# Reading the interface of a minibinder

The target is a dinitrogenase iron-molybdenum cofactor biosynthesis domain-containing protein: MIINSTSFKSITVDGKEYPYDIWIFADGTVKERNRNHEFTLEEFETITKGGPEVLIIGTGQYGVVKISEEVFKAAKEKAIEIIYDKTPEAIKRFNEVQGKKMAAAIHTTC

The starting binder has 80 residues: GERVMIVRLDGDALVVAIKEDGTVEAMIDIYDNNGNFVSILLKFSPNVSAREASRAFNELRRKYGVKMDEFKRRFLEFIQ

Modelled complex:
């Protein structure tokens, strides 16, 4: 799976454009993410179903999404590595990870 | 490089970017009156006037209400 590109309100995964925020689940399923400027423990529990080793969080083109502190604590307890950045950088990180089960939550606007 | 302003207001956001070529973009993430998340992109030519910018934000104010007033004020202040 390759995340090809992103721009405001757009992300392309394996050649398909999604005009909304997305989740990529550990089984490779792509679904619409419920848009929010906060990444909460509830969202973390949802996206980490299936037991990923790495969770990529794209915080928006300019990084407006804030990650709640309890998310980092929960990830450590479950041995899940969180990698987060502004969405243009986060997709590069997604494409760079090799040999690990991955999930992603990606905000495509602000 | 690009000059950027970020405004967060009660879960809503405005990002204003002045690109290297002088183009100005206003990116707005808001919840509308029905609770739906809405994303808006406004693009302006270099050296956009306060009048042109005000017309664009006044249209958004009619649709999304008084919450646009602070975003308009911050935009106008940033592009001066």
């Amino acid at each position: 799976m390759i995340i090809n590109s992103t721009s405001f309100k757009s992300i392309t995964v394996d050649g398909k454009e999604y005009p909304y925020d997305i989740w990529i689940f550990a089984d490779g399923t792509v679904k619409e993410r419920n848009r929010n400027h906060e990444f909460t423990l509830e969202e973390f529990e949802t996206i980490t179903k299936g037991g990923p080793e790495v969770l990529i969080i794209g915080t928006g083109q300019y990084g407006v999404v804030k990650i709640s502190e309890e998310v980092f604590k929960a990830a450590k307890e479950k041995a899940i590595e969180i990698i987060y950045d502004k969405t243009p950088e986060a997709i590069k990180r997604f494409n760079e990870v090799q040999g690990k089960k991955m999930a992603a939550a990606i905000h495509t606007t602000c | 490089g690009e000059r950027v302003m970020i405004v967060r207001l009660d879960g809503d956001a405005l990002v204003v970017a002045i690109k290297e070529d002088g183009t100005v973009e206003a990116m707005i993430d808001i919840y509308d009156n029905n609770g739906n998340f809405v994303s808006i992109l406004l693009k302006f030519s270099p050296n956009v006037s306060a009048r042109e910018a005000s017309r664009a934000f006044n249209e958004l104010r009619r649709k999304y209400g008084v919450k646009m007033d602070e975003f308009k004020r911050r935009f106008l202040e940033f592009i001066q």

The site consists mostly of target loops, which supply Phe8, Lys9, Arg35, His37, Tyr62, Gly63, Val64, Lys66, Thr109 and Cys110, along with His107 on a strand. The binder meets it mainly with four strands.

All structures and outcomes here are computed predictions, not measurements. Each trial makes substitutions in the parent, meaning the best binder so far, and is judged against it.

## The central strands and their flanks

Problem 1. Is a variant with isoleucine in place of Val15 and asparagine in place of Asp29 predicted to bind more strongly?

Solution. No, it is predicted to bind far more weakly, with no reliable placement on the target. In the parent, Val15 on strand 2 touches target Tyr62 and Cys110, while Asp29 on strand 3 hydrogen-bonds to target His37, His107, Thr109 and the Cys110 backbone. Added bulk, lost charge or both could be responsible. The parent stays.

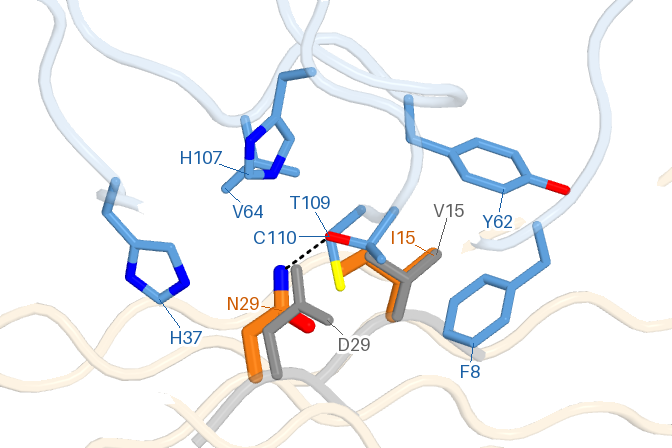
Positions 15 and 29 become isoleucine and asparagine (old side chains gray, new orange), with target residues including His37, Tyr62, His107 and Cys110 in blue. Throughout, dashed lines are the polar contacts of just the one model drawn; the text follows the consensus of the predictions, so the two can differ.

Problem 2. Is proline in place of Met27, with arginine in place of Ser54, a neutral change?

Solution. Yes, it is predicted to be neutral, and neither is kept. Proline on strand 3 preserves methionine's contacts with target Phe8 and Tyr62, although binder Glu2 loses hold of that tyrosine. Position 54, on the first helix, has no lasting contact with the target either way.

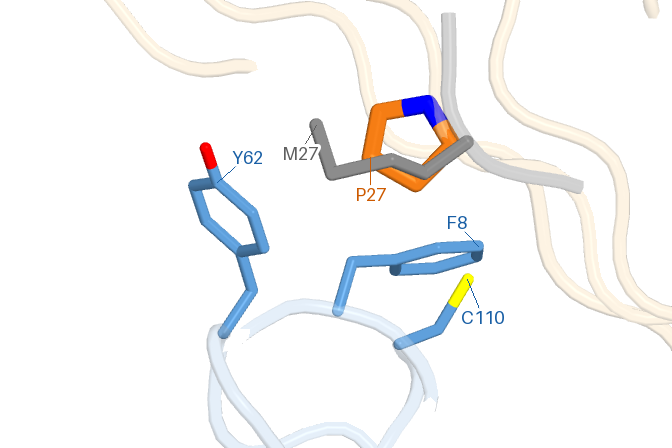
Proline replaces Met27 near target Phe8, Tyr62 and Cys110.

Problem 3. Do glutamates in place of Arg8 and Arg51 give better predicted affinity than the parent's?

Solution. No, predicted affinity is about equal, so the parent stays. Arg8 on strand 1 hydrogen-bonds to the backbone of target Gly63 and Val64 but lies against the target's positive Lys66. Glutamate trades those bonds for a salt bridge to the lysine, perhaps an even exchange. Binder position 51, on the helix, forms no persistent contact.

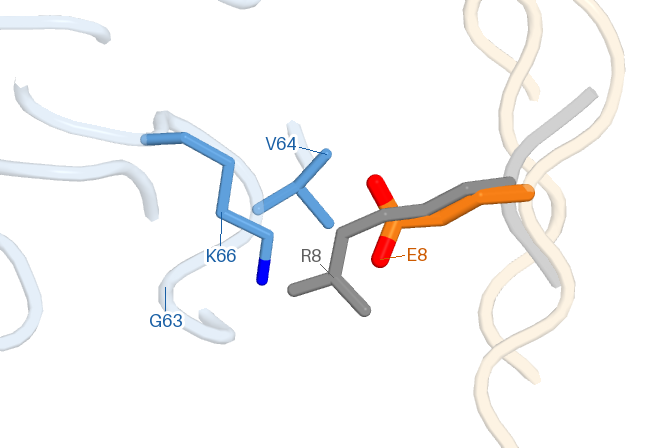
Glutamate replaces Arg8 near target Gly63, Val64 and Lys66.

Problem 4. With valine in place of Met27 and lysine in place of Tyr31, is stronger binding expected?

Solution. No, weaker binding is expected, and both are dropped. Valine keeps target Phe8 but exchanges Tyr62 for Cys110. Further along strand 3, lysine loses tyrosine's hydrogen bond to the backbone of target Arg35. Binder Asp29 and Ile30 gain bonds to that arginine, while other contacts with target Tyr62, Gly63 and Val64 disappear. Neither substitution can be blamed separately.

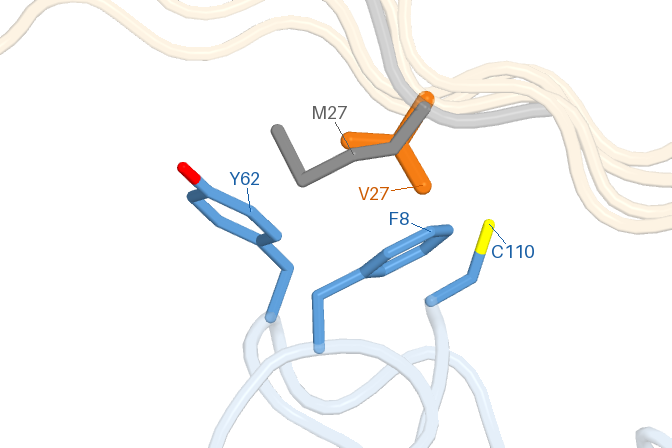
Valine replaces Met27 near target Phe8, Tyr62 and Cys110.

## The first and fourth strands

Problem 5. Is glutamate in place of Arg8 neutral on its own?

Solution. Yes, the modelled effect is neutral, and it is not kept. The salt bridge to target Lys66 again replaces arginine's backbone bonds, and binder Tyr31 loses its bond to target Arg35. Pairing opposite charges here seems only to offset what is given up.

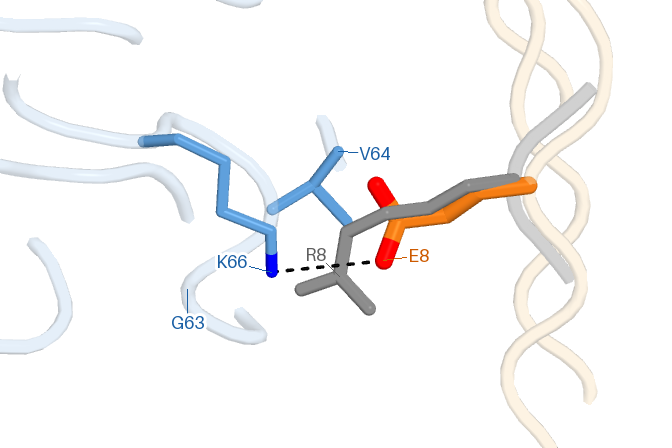
Glutamate replaces Arg8 beside target Gly63, Val64 and Lys66.

Problem 6. Does valine in place of Ile40 improve predicted affinity?

Solution. No, predicted affinity is about equal, and isoleucine stays. At this strand 4 position both residues merely graze target Phe8, so trimming a carbon probably changes little.

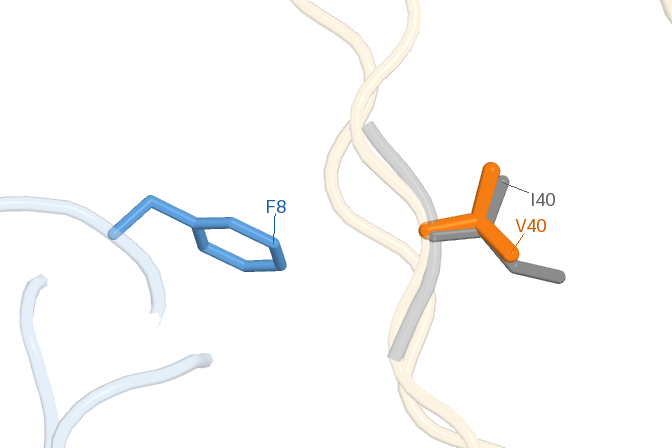
Valine replaces Ile40 near target Phe8.

Problem 7. Is a variant with glutamate in place of Asp12 and arginine in place of Phe37 predicted to bind more strongly?

Solution. Yes, stronger binding is predicted, and it becomes the parent. Phe37 on strand 4 lies against target Arg35, His37 and His107. Arginine instead touches target Asn34 and Arg35, hydrogen-bonding to the latter's backbone despite their like charges. Target Arg35 also gains a salt bridge from binder Asp29 and a backbone bond from Ile30, while binder Arg8 releases target Gly63. Position 12 only brushes target His37 before and after. Closer engagement of the target's arginine may explain the gain, but the credit belongs to the pair.

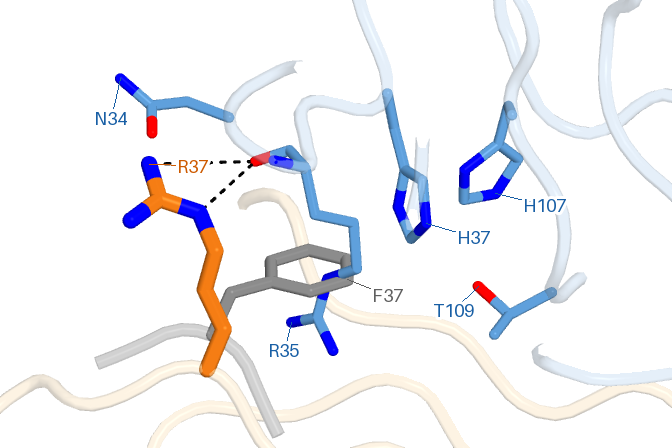
Arginine replaces Phe37 near target Asn34, Arg35, His37 and His107.

## The patch around target Tyr62 and Cys110

Problem 8. Is proline in place of Val15 a neutral change?

Solution. No, it is predicted to be severely detrimental and is discarded. Valine rests against target Tyr62 and Cys110, whereas the variant has no dependable bound position. Proline lacks a backbone amide hydrogen and may distort strand 2.

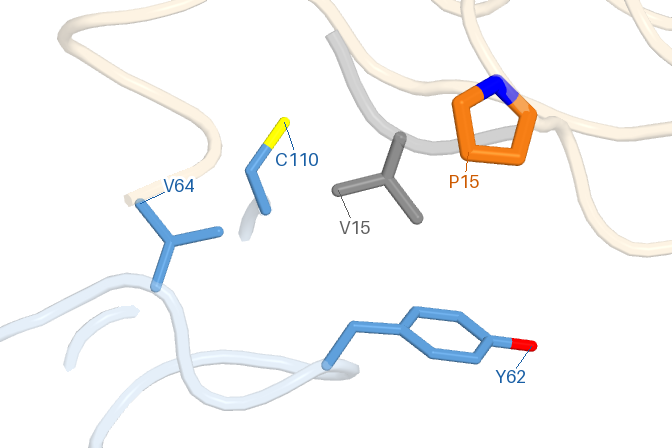
Proline replaces Val15, overlaid on the parent's pose, near target Tyr62, Val64 and Cys110.

Problem 9. Does threonine in place of Val15 give better predicted affinity?

Solution. No, predicted affinity is poorer, so valine stays. Threonine has a similar shape and still touches target Tyr62 and Cys110, but its hydroxyl probably suits this nonpolar contact less well. Binder Glu25 takes over from Glu2 in bonding to the tyrosine, and binder Met27 reaches target Gln61 and Cys110, without making up the difference.

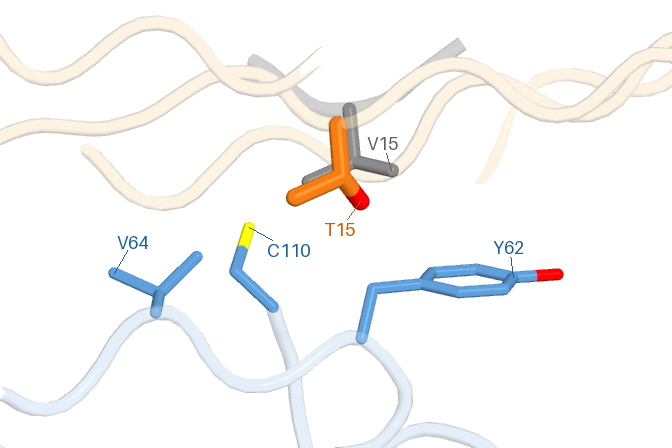
Threonine replaces Val15 near target Tyr62, Val64 and Cys110.

Problem 10. Are tyrosines in place of Val15 and Ile28 expected to strengthen binding?

Solution. No, far weaker binding is expected, and the parent stays. No trustworthy complex emerges. A large ring may not fit valine's space against target Tyr62 and Cys110. Ile28 on strand 3 only skims target Phe8 and Cys110, but replacing it could disturb the binder's fold.

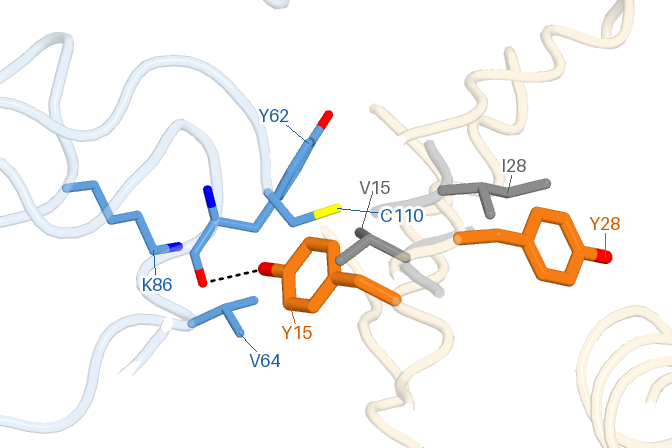
Tyrosines replace Val15 and Ile28, shown with target Tyr62, Val64, Lys86 and Cys110.

## The polar contacts

Problem 11. Is leucine in place of Asp29, with glutamate in place of Arg37, neutral?

Solution. No, the pair is predicted to be highly detrimental and is dropped. The binder cannot be placed with confidence. Leucine can supply neither aspartate's hydrogen bonds nor its salt bridge to target Arg35. That is a plausible cause, although losing the binder arginine's contacts with target Asn34 and Arg35 may contribute.

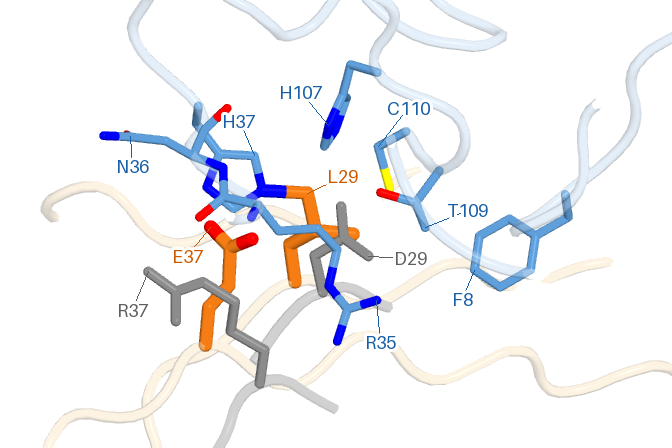
Leucine and glutamate replace Asp29 and Arg37 near target Arg35, His37, His107 and Thr109.

Problem 12. Does aspartate in place of Ser39 raise predicted affinity?

Solution. No, predicted affinity is about equal, and serine stays. On strand 4, serine touches target Phe8 and Thr109 and hydrogen-bonds to Arg35. Aspartate keeps the packing and forms salt bridges with target Lys9 and Arg35, while binder Arg37 gains one with target Asp21. The cost of stripping water from these charges may cancel their attraction.

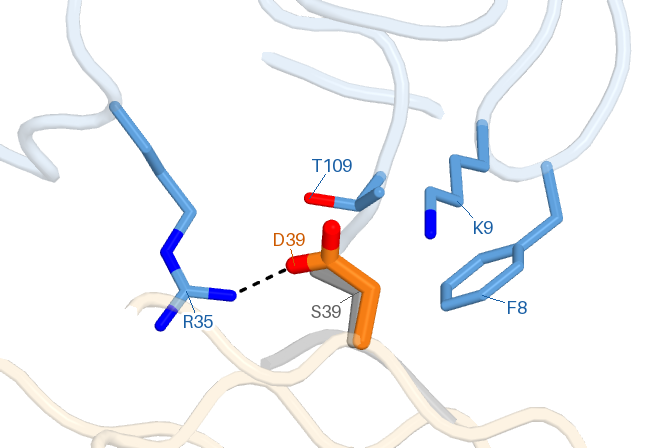
Aspartate replaces Ser39 near target Phe8, Lys9, Arg35 and Thr109.

Problem 13. With isoleucine in place of Met27 and glutamine in place of Ser39, is stronger binding predicted?

Solution. No, much weaker binding is predicted, with no convincing docked arrangement, and neither is kept. Both parent residues touch target Phe8. Branching at position 27 or extra length at 39 might crowd that ring, but the trial cannot separate them.

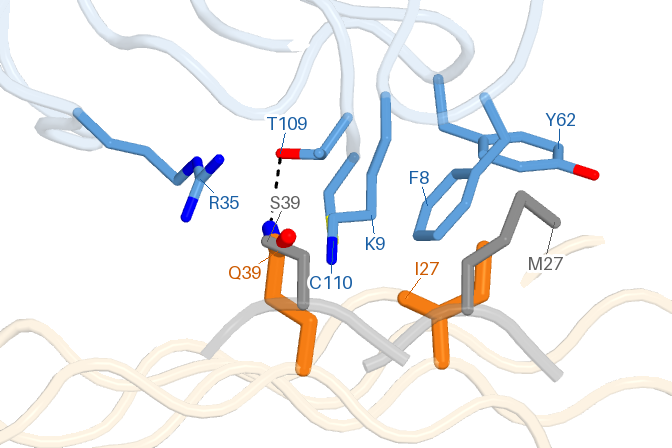
Isoleucine and glutamine replace Met27 and Ser39 near target Phe8, Arg35, Tyr62 and Thr109.

Problem 14. Is phenylalanine in place of Arg8 a neutral change?

Solution. No, it is modelled as very detrimental, so arginine stays. The ring touches target His37 and Val64 but gives up the Val64 backbone bond and the Lys66 contact. Binder Val38 and Ser39 also lose contacts with target Arg35 and Thr109, respectively. Since glutamate is tolerated, position 8 seems to need a polar interaction more than a particular charge.

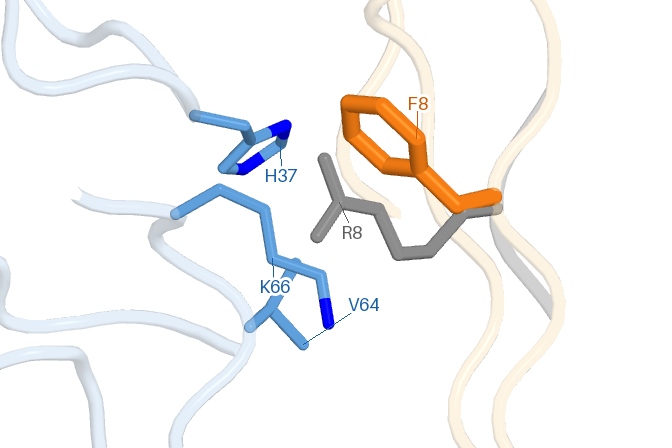
Phenylalanine replaces Arg8 near target His37, Val64 and Lys66.

Problem 15. Does serine in place of Arg37 give better predicted affinity?

Solution. Yes, predicted affinity is better, and this variant becomes the parent. Serine still touches target Arg35 but gives up the bond to its backbone and the contact with target Asn34. Removing a positive charge beside the target's arginine probably outweighs those losses.

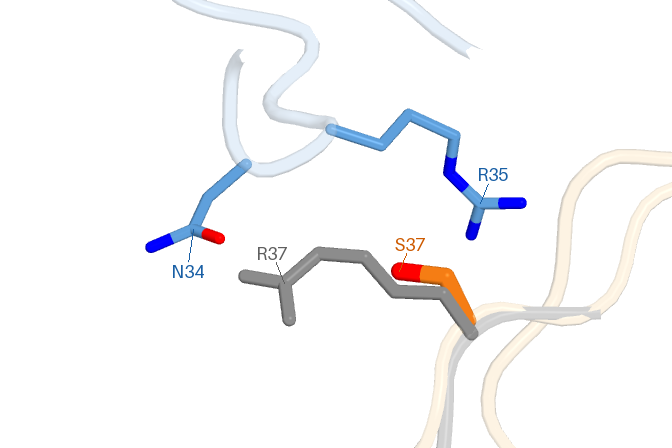
Serine replaces Arg37 near target Asn34 and Arg35.

## The face and rim of the sheet

Problem 16. Are glutamate in place of Arg8 and leucine in place of Ile40 predicted to strengthen binding?

Solution. No, predicted binding is comparable, and the parent stays. Glutamate still touches target Val64 and again swaps backbone hydrogen bonding for a salt bridge to target Lys66. Leucine, like isoleucine, scarcely reaches target Phe8. Binder Ser39 gains contact with target Lys9, while binder Ala17 loses target Tyr62.

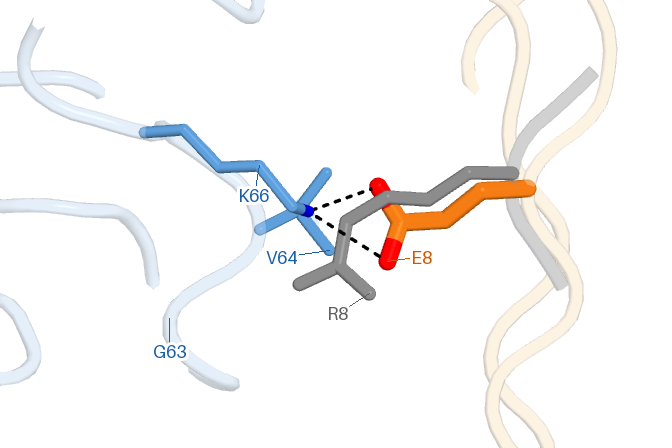
Glutamate replaces Arg8, shown with target Gly63, Val64 and Lys66.

Problem 17. Is isoleucine in place of Val15, with lysine in place of Ile30, neutral?

Solution. No, the pair is predicted to be detrimental and is dropped. Isoleucine still meets target Tyr62 and Cys110, and lysine on strand 3 keeps the backbone bond to target Arg35. Binder Arg8 regains target Gly63, but binder Ala17 loses target Tyr62. Extra bulk at 15 might nudge the tyrosine, though these modest contact changes do not settle the cause.

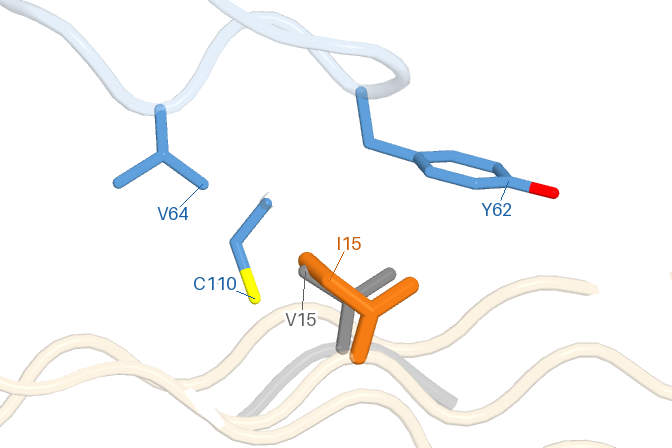
Isoleucine replaces Val15 near target Tyr62, Val64 and Cys110.

Problem 18. Does aspartate in place of Asn33 improve predicted affinity?

Solution. No, predicted affinity is about equal, and asparagine stays. This binder loop position has no sustained contact with the target in either form, so the new charge probably has little to act on.

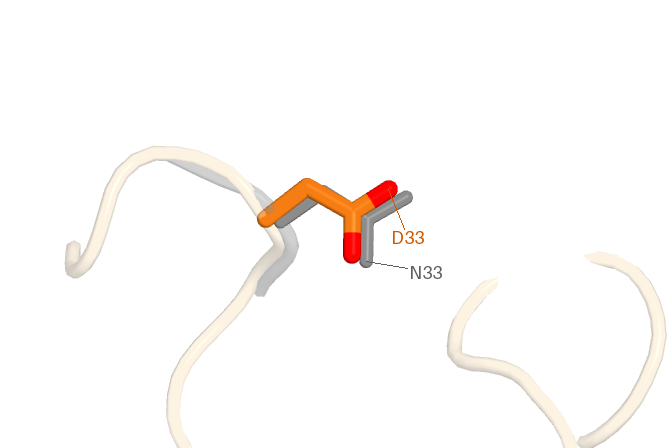
Aspartate replaces Asn33, with no target residue close enough to show.

Problem 19. Is proline in place of Met27, on its own, predicted to strengthen binding?

Solution. No, far weaker binding is predicted, and methionine stays. Proline retains contact with target Phe8 and Tyr62, but binder Glu2 loses the tyrosine and binder Asp29 loses its bond to target His107. Proline may shift strand 3, which carries that aspartate. Yet in the second trial, with an earlier parent and arginine at 54, the histidine bond survives and the outcome is neutral, so any such strain appears to depend on the surrounding sequence.

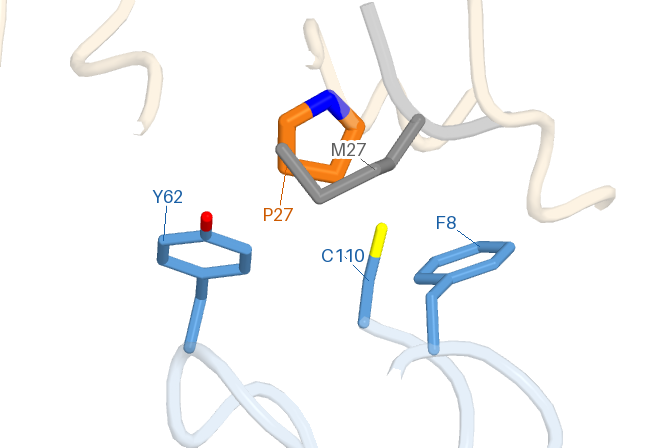
Proline replaces Met27 beside target Phe8, Tyr62 and Cys110.

## The whole interface

The best design carries glutamate in place of Asp12 and serine in place of Phe37. It has a confidently modelled interface and is predicted to bind better than the starting binder.

Its sequence is: GERVMIVRLDGEALVVAIKEDGTVEAMIDIYDNNGNSVSILLKFSPNVSAREASRAFNELRRKYGVKMDEFKRRFLEFIQ

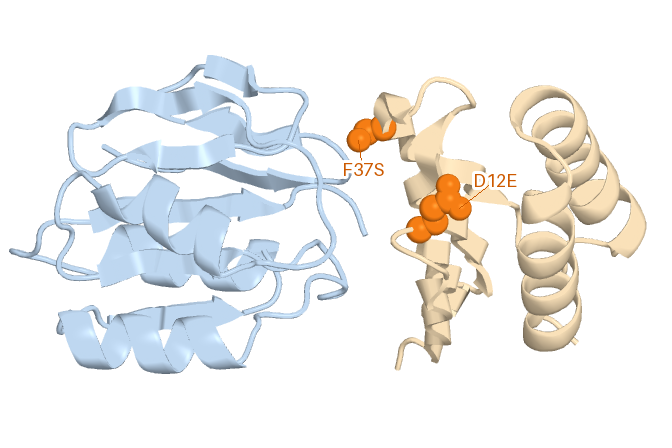
The final complex shows the target in pale blue and the binder in pale orange, with side chains that differ from the start as orange spheres.

The predictions favor a sheet that combines a polar anchor with close nonpolar packing. Binder Asp29 appears to be that anchor, engaging target Arg35, His37, His107, Thr109 and Cys110. Both variants lacking it fare very badly, although each carries another substitution. Binder Val15 and Met27, supported by Val4, Ala13, Ala17 and Leu41, cover target Phe8, Tyr62, Val64 and Cys110. The favored side chains are compact, nonpolar valine at 15 and flexible methionine at 27.

Around this center, the predictions favor small, uncharged serine over arginine at binder position 37, accept serine or aspartate at 39, and accept arginine or glutamate at 8. They argue against proline or threonine at 15 and phenylalanine at 8, and suggest caution with extra bulk at 15 or proline at 27. Added salt bridges to target Lys9 or Lys66 bring no clear predicted gain.